Redesigning a nanobody against ribosomal protein eL31

The target was large ribosomal subunit protein eL31 from an uncultured archaeon: MAEDVVLTVPLKKMFYLPQYKRSKKAVRMLKSRLKRKLNVDQIKISKELNELLWSHGDSLKIRRIKVLAKIDKENSVAVLDVPGKKEKTEEKEETKEAKQQ

The starting binder was a nanobody of 125 residues: EVQLLESGGGLVQPGGSLRLSCAASGRTIEDLALGWFRQAPGKGREFVATILLYYDNRYYGDSVKGRFTISRDNSKNTAYLQMNSLRAEDTAVYYCAATDFDVDAFYRDEYYDYWGQGTQVTVSS

Predicted starting complex, target first:
């Protein structure tokens, strides 16, 4: 059975590095730290999350990142993705309910 | 490496109050999410409270809401659990726990990396 968990991972230590090294190191750190944290042998990063991490080239602009980990314990793999699906539909319904409350 | 040491447990009468402390060493608690779990004899470990790393969001188990308050003091590198209106069912060993990440499943003990040895709280007349 797959499990989903949302983690917020600090990236602030990447800012001690020269800008051109930050995005690569952030990806490596995510893979190594979450492999241990989630007790899996392999970490895969989705296209969307990878694009977010590289959205400003090698220069990381974010100090923390929220990731959705889709954990497959049977195959000892977790796929890291951006959390939430297309929020436009949820935003419309949630905005209407939130404003009424 | 993070070491956690609980203190402040003891014997207290029903309706009384007790404050548990969790002193951290090795790292600053400013970089940690902190939680409390408890285990009564013959039972599994139960989530009590957590204070998350970002925004200081605090969450409590349903059985302790309104009676317990988690806090931290960064200058003393210590987390606290203030326990008010204690009941016999609160009798347990209380464990401090910590982790480097905020997790939406903060109530599950497997997401905490560092654990203290526990302190006994006994509520009895």
């Amino acid at each position: 059975m797959a499990e989903d968990v949302v983690l917020t991972v600090p990236l602030k230590k990447m800012f001690y590095l020269p800008q051109y090294k930050r995005s690569k190191k952030a990806v490596r750190m995510l893979k190594s730290r979450l492999k241990r944290k989630l007790n899996v042998d392999q970490i895969k990063i989705s296209k969307e999350l990878n694009e977010l991490l590289w959205s400003h080239g090698d220069s990381l602009k974010i100090r923390r990142i929220k990731v959705l980990a889709k954990i497959d314990k049977e195959n000892s793999v977790a796929v890291l993705d951006v959390p939430g699906k297309k929020e436009k539909t949820e935003e419309k319904e949630e905005t209407k309910e939130a404003k009424q409350q | 490496e993070v070491q956690l040491l609980e203190s402040g447990g003891g014997l207290v009468q029903p309706g009384g109050s007790l404050r548990l402390s969790c002193a951290a060493s090795g790292r600053t608690i400013e970089d940690l999410a902190l939680g409390w779990f408890r285990q009564a004899p013959g039972k599994g470990r139960e989530f009590v409270a957590t204070i998350l790393l970002y925004y200081d969001n605090r969450y409590y188990g349903d059985s302790v809401k309104g009676r317990f308050t988690i806090s931290r003091d960064n200058s003393k590198n210590t987390a606290y659990l203030q326990m008010n209106s204690l009941r016999a069912e609160d009798t347990a060993v209380y464990y401090c726990a910590a982790t480097d990440f905020d997790v939406d499943a903060f109530y599950r003990d497997e997401y905490y990396d560092y654990w203290g040895q526990g302190t006994q709280v006994t509520v009895s007349s």

Residues are numbered sequentially along each chain, without an antibody numbering scheme. All structures and binding changes described here were computed by a structure prediction model, and none was measured.

The site comprised a target strand running from Glu3 to Pro10, the strand residues Arg64 and Ile71, and helical residues including Lys12, Arg33, Leu34 and Lys37. The binder's CDR3 loop lay along the first strand, with Asp102 and Asp104 making backbone hydrogen bonds to target Thr8 and Val6. Its Phe101 rested between strand and helix, while Asp100, Arg108 and Asp113 formed salt bridges with target Arg33, Glu3 and Lys37, respectively. CDR1 reached Lys12 and CDR2 reached Arg64. Each trial applied substitutions to the binder in the best design so far.

Trial 1 made Asp31→Ile/Phe101→Met/Asp102→Glu, and computed binding went down. Isoleucine could not keep the CDR1 salt bridge to target Lys12, and methionine retained most of the phenylalanine's packing but lost Pro10. Glu102 kept the backbone bond to Thr8 and gained a salt bridge to Arg64, while binder Tyr55 lost its hydrogen bond to that arginine and Tyr54 left Thr8. The new ion pair may have disturbed CDR2, although no single substitution could be blamed.

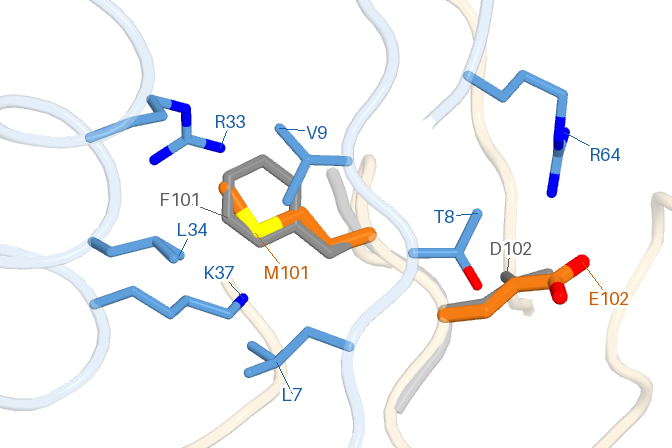
Phe101→Met and Asp102→Glu near target Thr8, Val9, Arg33 and Arg64, with old side chains in gray, new ones in orange and target residues in blue. Only one of the repeated predictions is pictured each time, with dashes for its possible hydrogen bonds; a bond that most other predictions lack is treated as absent in the text.

In trial 2, Asp104→Lys sent computed binding sharply down. The aspartate had packed against target Val5 and Val6 and hydrogen-bonded to the Val6 backbone. With lysine, the model found no reliable placement for the binder. A long, positive side chain was probably a poor fit so close to the strand.

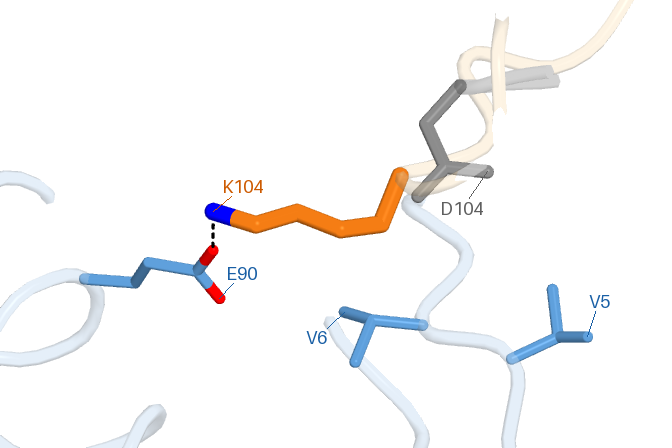
Asp104→Lys with target Val5, Val6 and Glu90.

Trial 3 tested Asp102→Leu, and the modelled interface deteriorated severely. No dependable binding arrangement remained. The aspartate's only steady contact had been its backbone bond to target Thr8, which leucine could in principle also make, so the contacts did not explain the loss.

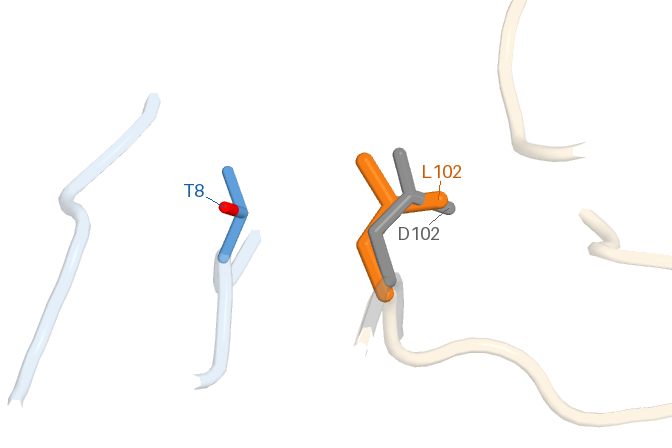
Asp102→Leu beside target Thr8, with the variant laid onto the earlier design's pose.

With Tyr54→Lys/Tyr55→Met/Thr99→Ile in trial 4, computed binding went down. Lys54 gave up the aromatic packing on target Thr8 and Arg64 and brought a positive charge near target Lys66. Met55 lost the hydrogen bond to Arg64, and Ile99 merely leaned against Lys37, where threonine had hydrogen-bonded. Charge repulsion and lost polar contacts were both plausible causes.

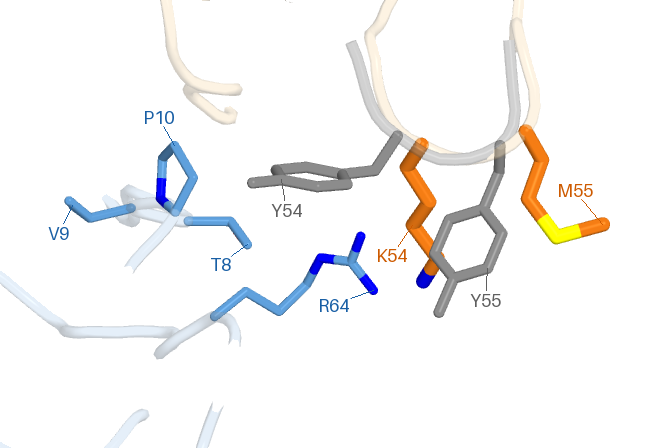
Tyr54→Lys and Tyr55→Met near target Thr8, Pro10 and Arg64.

Trial 5 combined Thr99→Tyr/Asp113→Trp, and the modelled interface deteriorated greatly. Both original CDR3 residues had engaged target Lys37, one by a hydrogen bond and the other by a salt bridge. The variant could not be placed with confidence, suggesting that large aromatic rings were poor replacements for the small polar partners of this lysine.

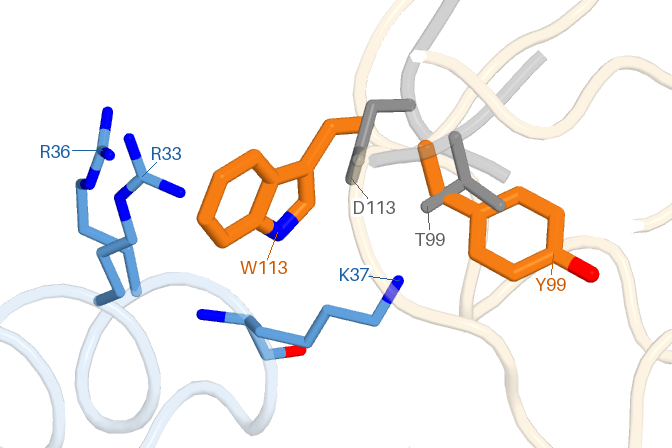
Thr99→Tyr and Asp113→Trp near target Arg33, Arg36 and Lys37.

Asp31→Glu, in trial 6, left computed binding about the same. The longer side chain kept its charge but made no steady contact with the target. The CDR1 salt bridge to Lys12 therefore seemed to contribute little, as is common for ion pairs exposed to water. Aspartate was retained.

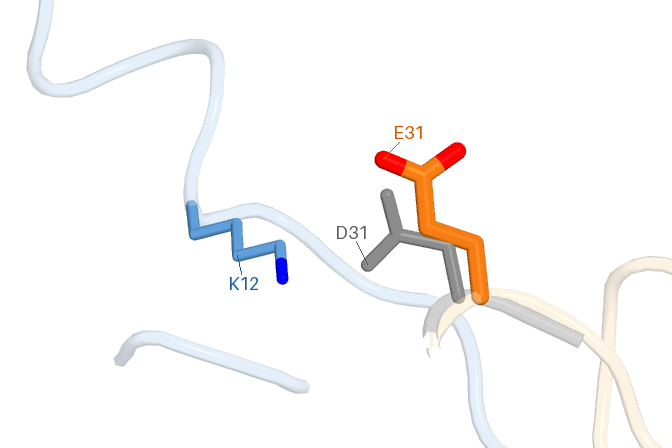
Asp31→Glu beside target Lys12.

Trial 7 introduced Tyr54→Phe/Ala105→Leu, and the modelled interface improved. Phe54 in CDR2 kept the tyrosine's contacts with target Thr8 and Arg64 and also reached Pro10. In CDR3, leucine packed against target Val5, which alanine had only grazed. Both substitutions plausibly buried more nonpolar surface, though their shares could not be separated. This variant became the best design so far.

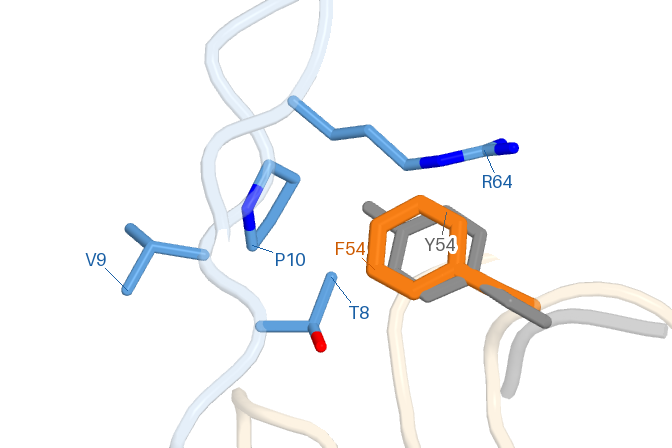
Tyr54→Phe with target Thr8, Val9, Pro10 and Arg64.

In trial 8, Asp104→Asn made no appreciable difference to computed binding. Asparagine, nearly the same shape as aspartate, preserved the packing and hydrogen bonds with target Val6. Together with the lysine result, this suggested that the position needed a compact hydrogen-bonding side chain more than a negative charge. The design kept Asp104.

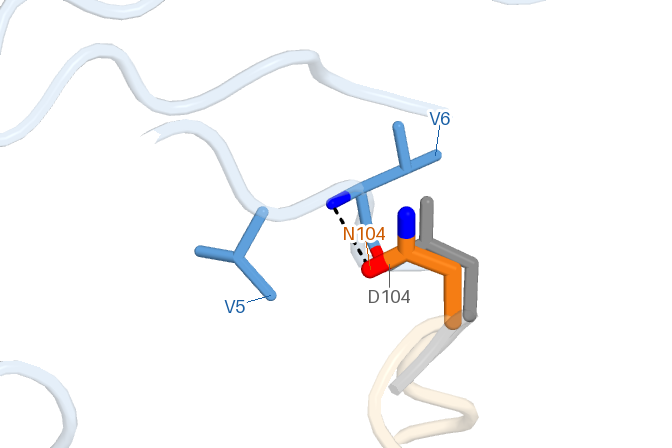
Asp104→Asn beside target Val5 and Val6.

Trial 9 tried Asp102→Tyr, and computed binding went down steeply. As with leucine, a residue paired with target Thr8 gave way to a bulkier, uncharged one, and the model could no longer settle on a complex. Crowding or a change in loop shape may have been responsible.

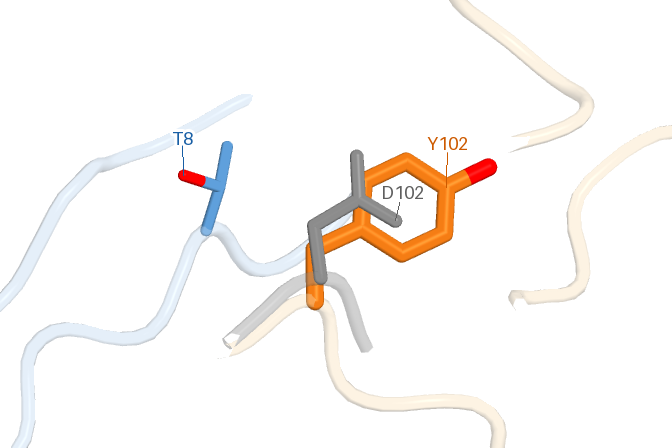
Asp102→Tyr beside target Thr8, with the variant laid onto the earlier design's pose.

Under Phe54→Gln/Phe101→Tyr/Asp113→Gln in trial 10, the modelled interface deteriorated drastically. No trustworthy pose emerged. The substitutions removed the ring lying on target Pro10, added a hydroxyl to the ring nestled among Leu7, Val9 and Leu34, and neutralized a salt-bridge partner of Lys37. Any of these could have been costly.

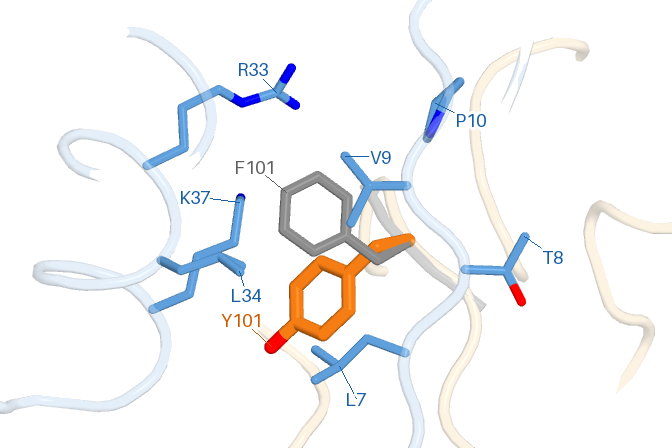
Phe101→Tyr among target Leu7, Val9, Pro10, Arg33, Leu34 and Lys37.

Trial 11 made Leu105→Phe/Tyr111→Leu, and computed binding went far down. Both original residues had packed on target Val5, and Tyr111 had also hydrogen-bonded to Glu3 and, through its backbone, to Lys37. The binder's placement became uncertain. Leucine lacks the tyrosine's hydroxyl, and phenylalanine may have been too large at 105, but the two effects were not tested apart.

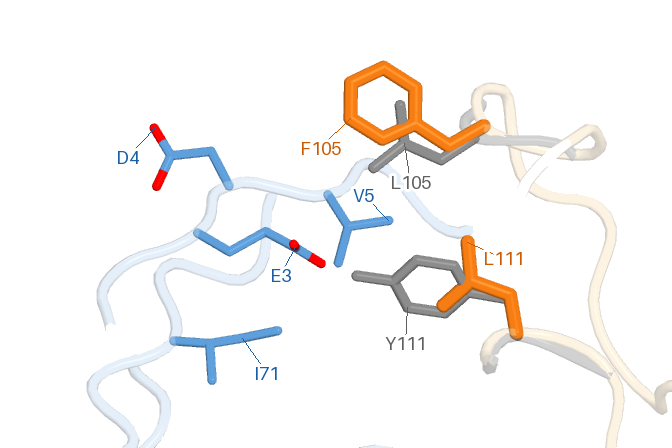
Leu105→Phe and Tyr111→Leu near target Glu3, Val5 and Ile71, with the variant laid onto the earlier design's pose.

In trial 12, Phe101→Ile brought computed binding up. Isoleucine kept the packing on target Leu7, Val9 and Arg33 but gave up Pro10, Leu34 and Lys37, while binder Asp113 gained a salt bridge to Arg33. The smaller, branched side chain may have fitted more easily between strand and helix and let the nearby charges pair. Touching more residues was evidently no guarantee of a better prediction. Ile101 was carried forward.

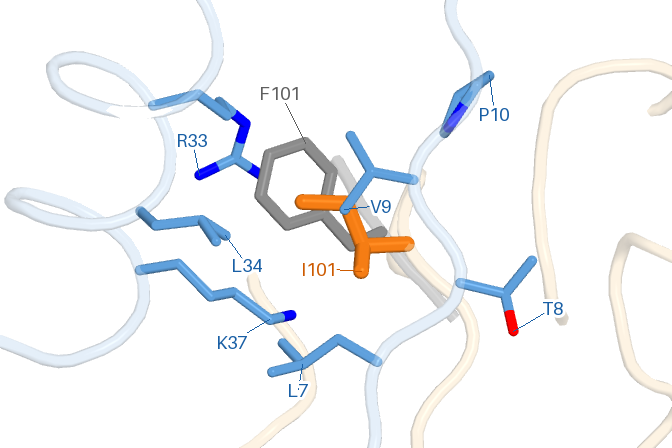
Phe101→Ile among target Leu7, Val9, Pro10, Arg33, Leu34 and Lys37.

Trial 13 applied Phe54→Val/Ile101→Phe, and the modelled interface deteriorated markedly. The binder shifted on the target. Phe101 recovered its broad packing, but the salt bridge from binder Asp113 to target Arg33 disappeared. Val54 touched only Arg64, leaving Thr8 and Pro10. Because the reversal at 101 undid a known gain, the cost of the smaller residue at 54 remained uncertain.

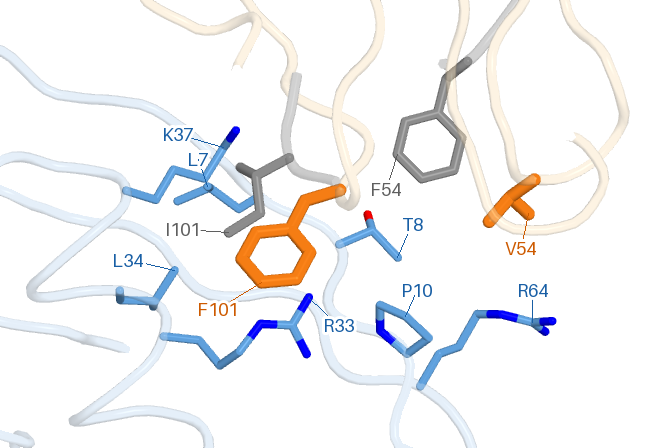
Phe54→Val and Ile101→Phe near target Thr8, Pro10, Arg33 and Arg64.

After Leu105→Asn/Arg108→Ile in trial 14, computed binding went down. Asn105 still touched target Val5, but offered a polar amide to a nonpolar neighbour. Ile108 lost the salt bridge to target Glu3, and the hydrogen bond from binder Tyr111 to Glu3 vanished as well. A looser hold on this end of the strand was the likely explanation.

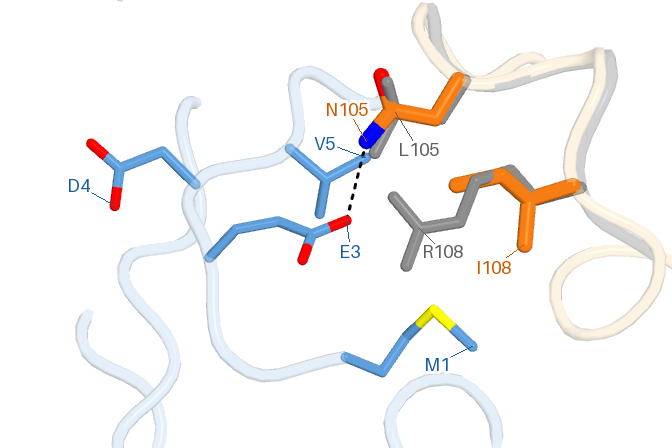
Leu105→Asn and Arg108→Ile near target Glu3, Asp4 and Val5.

Trial 15 paired Leu53→Ile/Asp113→Glu, and the modelled interface was essentially unchanged. Neither residue at CDR2 position 53 made steady contact with the target. Glu113 kept the salt bridge to Lys37 but not the one to Arg33, so either acid seemed acceptable there. Neither substitution was adopted from this trial.

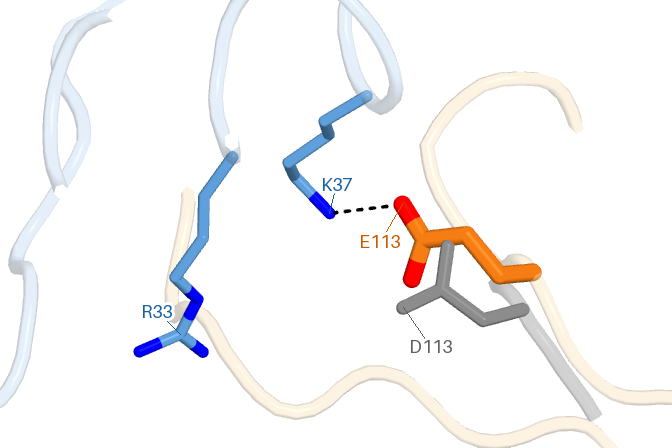
Asp113→Glu beside target Arg33 and Lys37.

In trial 16, Tyr55→Gly/Glu110→Gln/Asp113→Glu improved the modelled interface. Binder Glu110 had sat close to target Glu3, and the neutral glutamine, which only brushed that residue, removed the clash of like charges. Glu113 this time bridged both Arg33 and Lys37, as aspartate had. Gly55 gave up the hydrogen bond to Arg64, which thus appeared dispensable. Relief of repulsion was a reasonable explanation, although no variant isolated it. All three substitutions were kept.

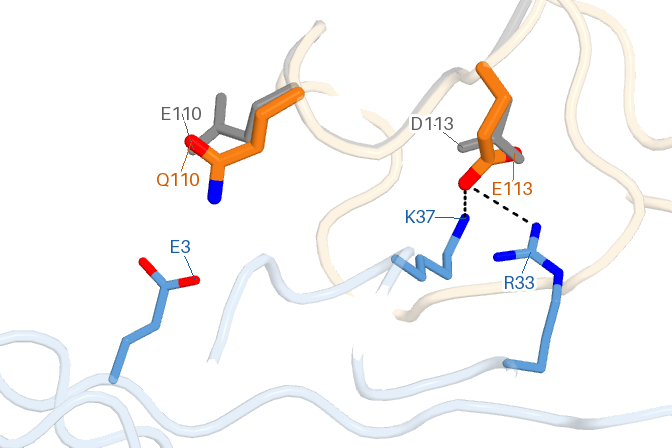
Glu110→Gln and Asp113→Glu with target Glu3, Arg33 and Lys37.

Trial 17 tested Asp102→Ser, and computed binding went down. Serine preserved the backbone bond to target Thr8, and binder Ile101 even gained a backbone hydrogen bond to Lys37, so the contacts did not account for the decline. Since a small replacement also fell short, bulk alone could not explain the sensitivity of position 102. Aspartate's short, charged side chain may have helped to shape the loop or suited the basic surface nearby.

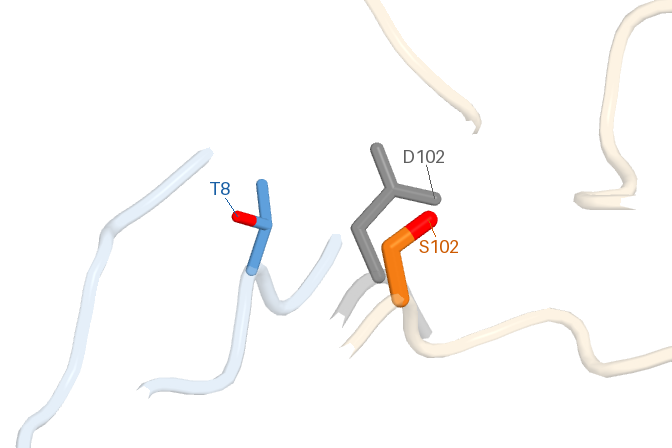
Asp102→Ser beside target Thr8, with the old binder laid onto the new pose.

The best design overall came from trial 16 and carried Tyr54→Phe/Tyr55→Gly/Phe101→Ile/Ala105→Leu/Glu110→Gln/Asp113→Glu. Its interface was confidently modelled, and its computed binding was far above that of the starting nanobody.

Its sequence was: EVQLLESGGGLVQPGGSLRLSCAASGRTIEDLALGWFRQAPGKGREFVATILLFGDNRYYGDSVKGRFTISRDNSKNTAYLQMNSLRAEDTAVYYCAATDIDVDLFYRDQYYEYWGQGTQVTVSS

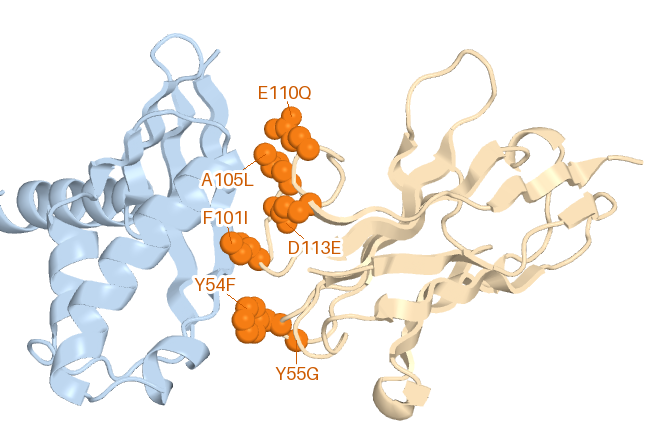
The whole final complex, with the target in pale blue, the binder in pale orange and side chains that differ from the start as orange spheres.

For this target, the predictions favored a CDR3 paired backbone to backbone with Val6 and Thr8, using aspartate at binder position 102 and aspartate or asparagine at 104. They favored nonpolar packing along that strand, with isoleucine preferred to phenylalanine at 101, valine at 103, leucine at 105 and phenylalanine at 54. Around target Arg33 and Lys37, the best models placed Thr99, Asp100 and either acid at 113. Target Glu3 was best met by Arg108 and Tyr111, with a neutral residue at 110. The side-chain contacts of binder positions 31 and 55 appeared to matter little.

The predictions argued against replacing Asp102, putting lysine at 104 and, on the evidence of combined substitutions, placing large aromatics at 99 and 113, setting like charges near target Lys66 or Glu3, or removing the partners of Glu3.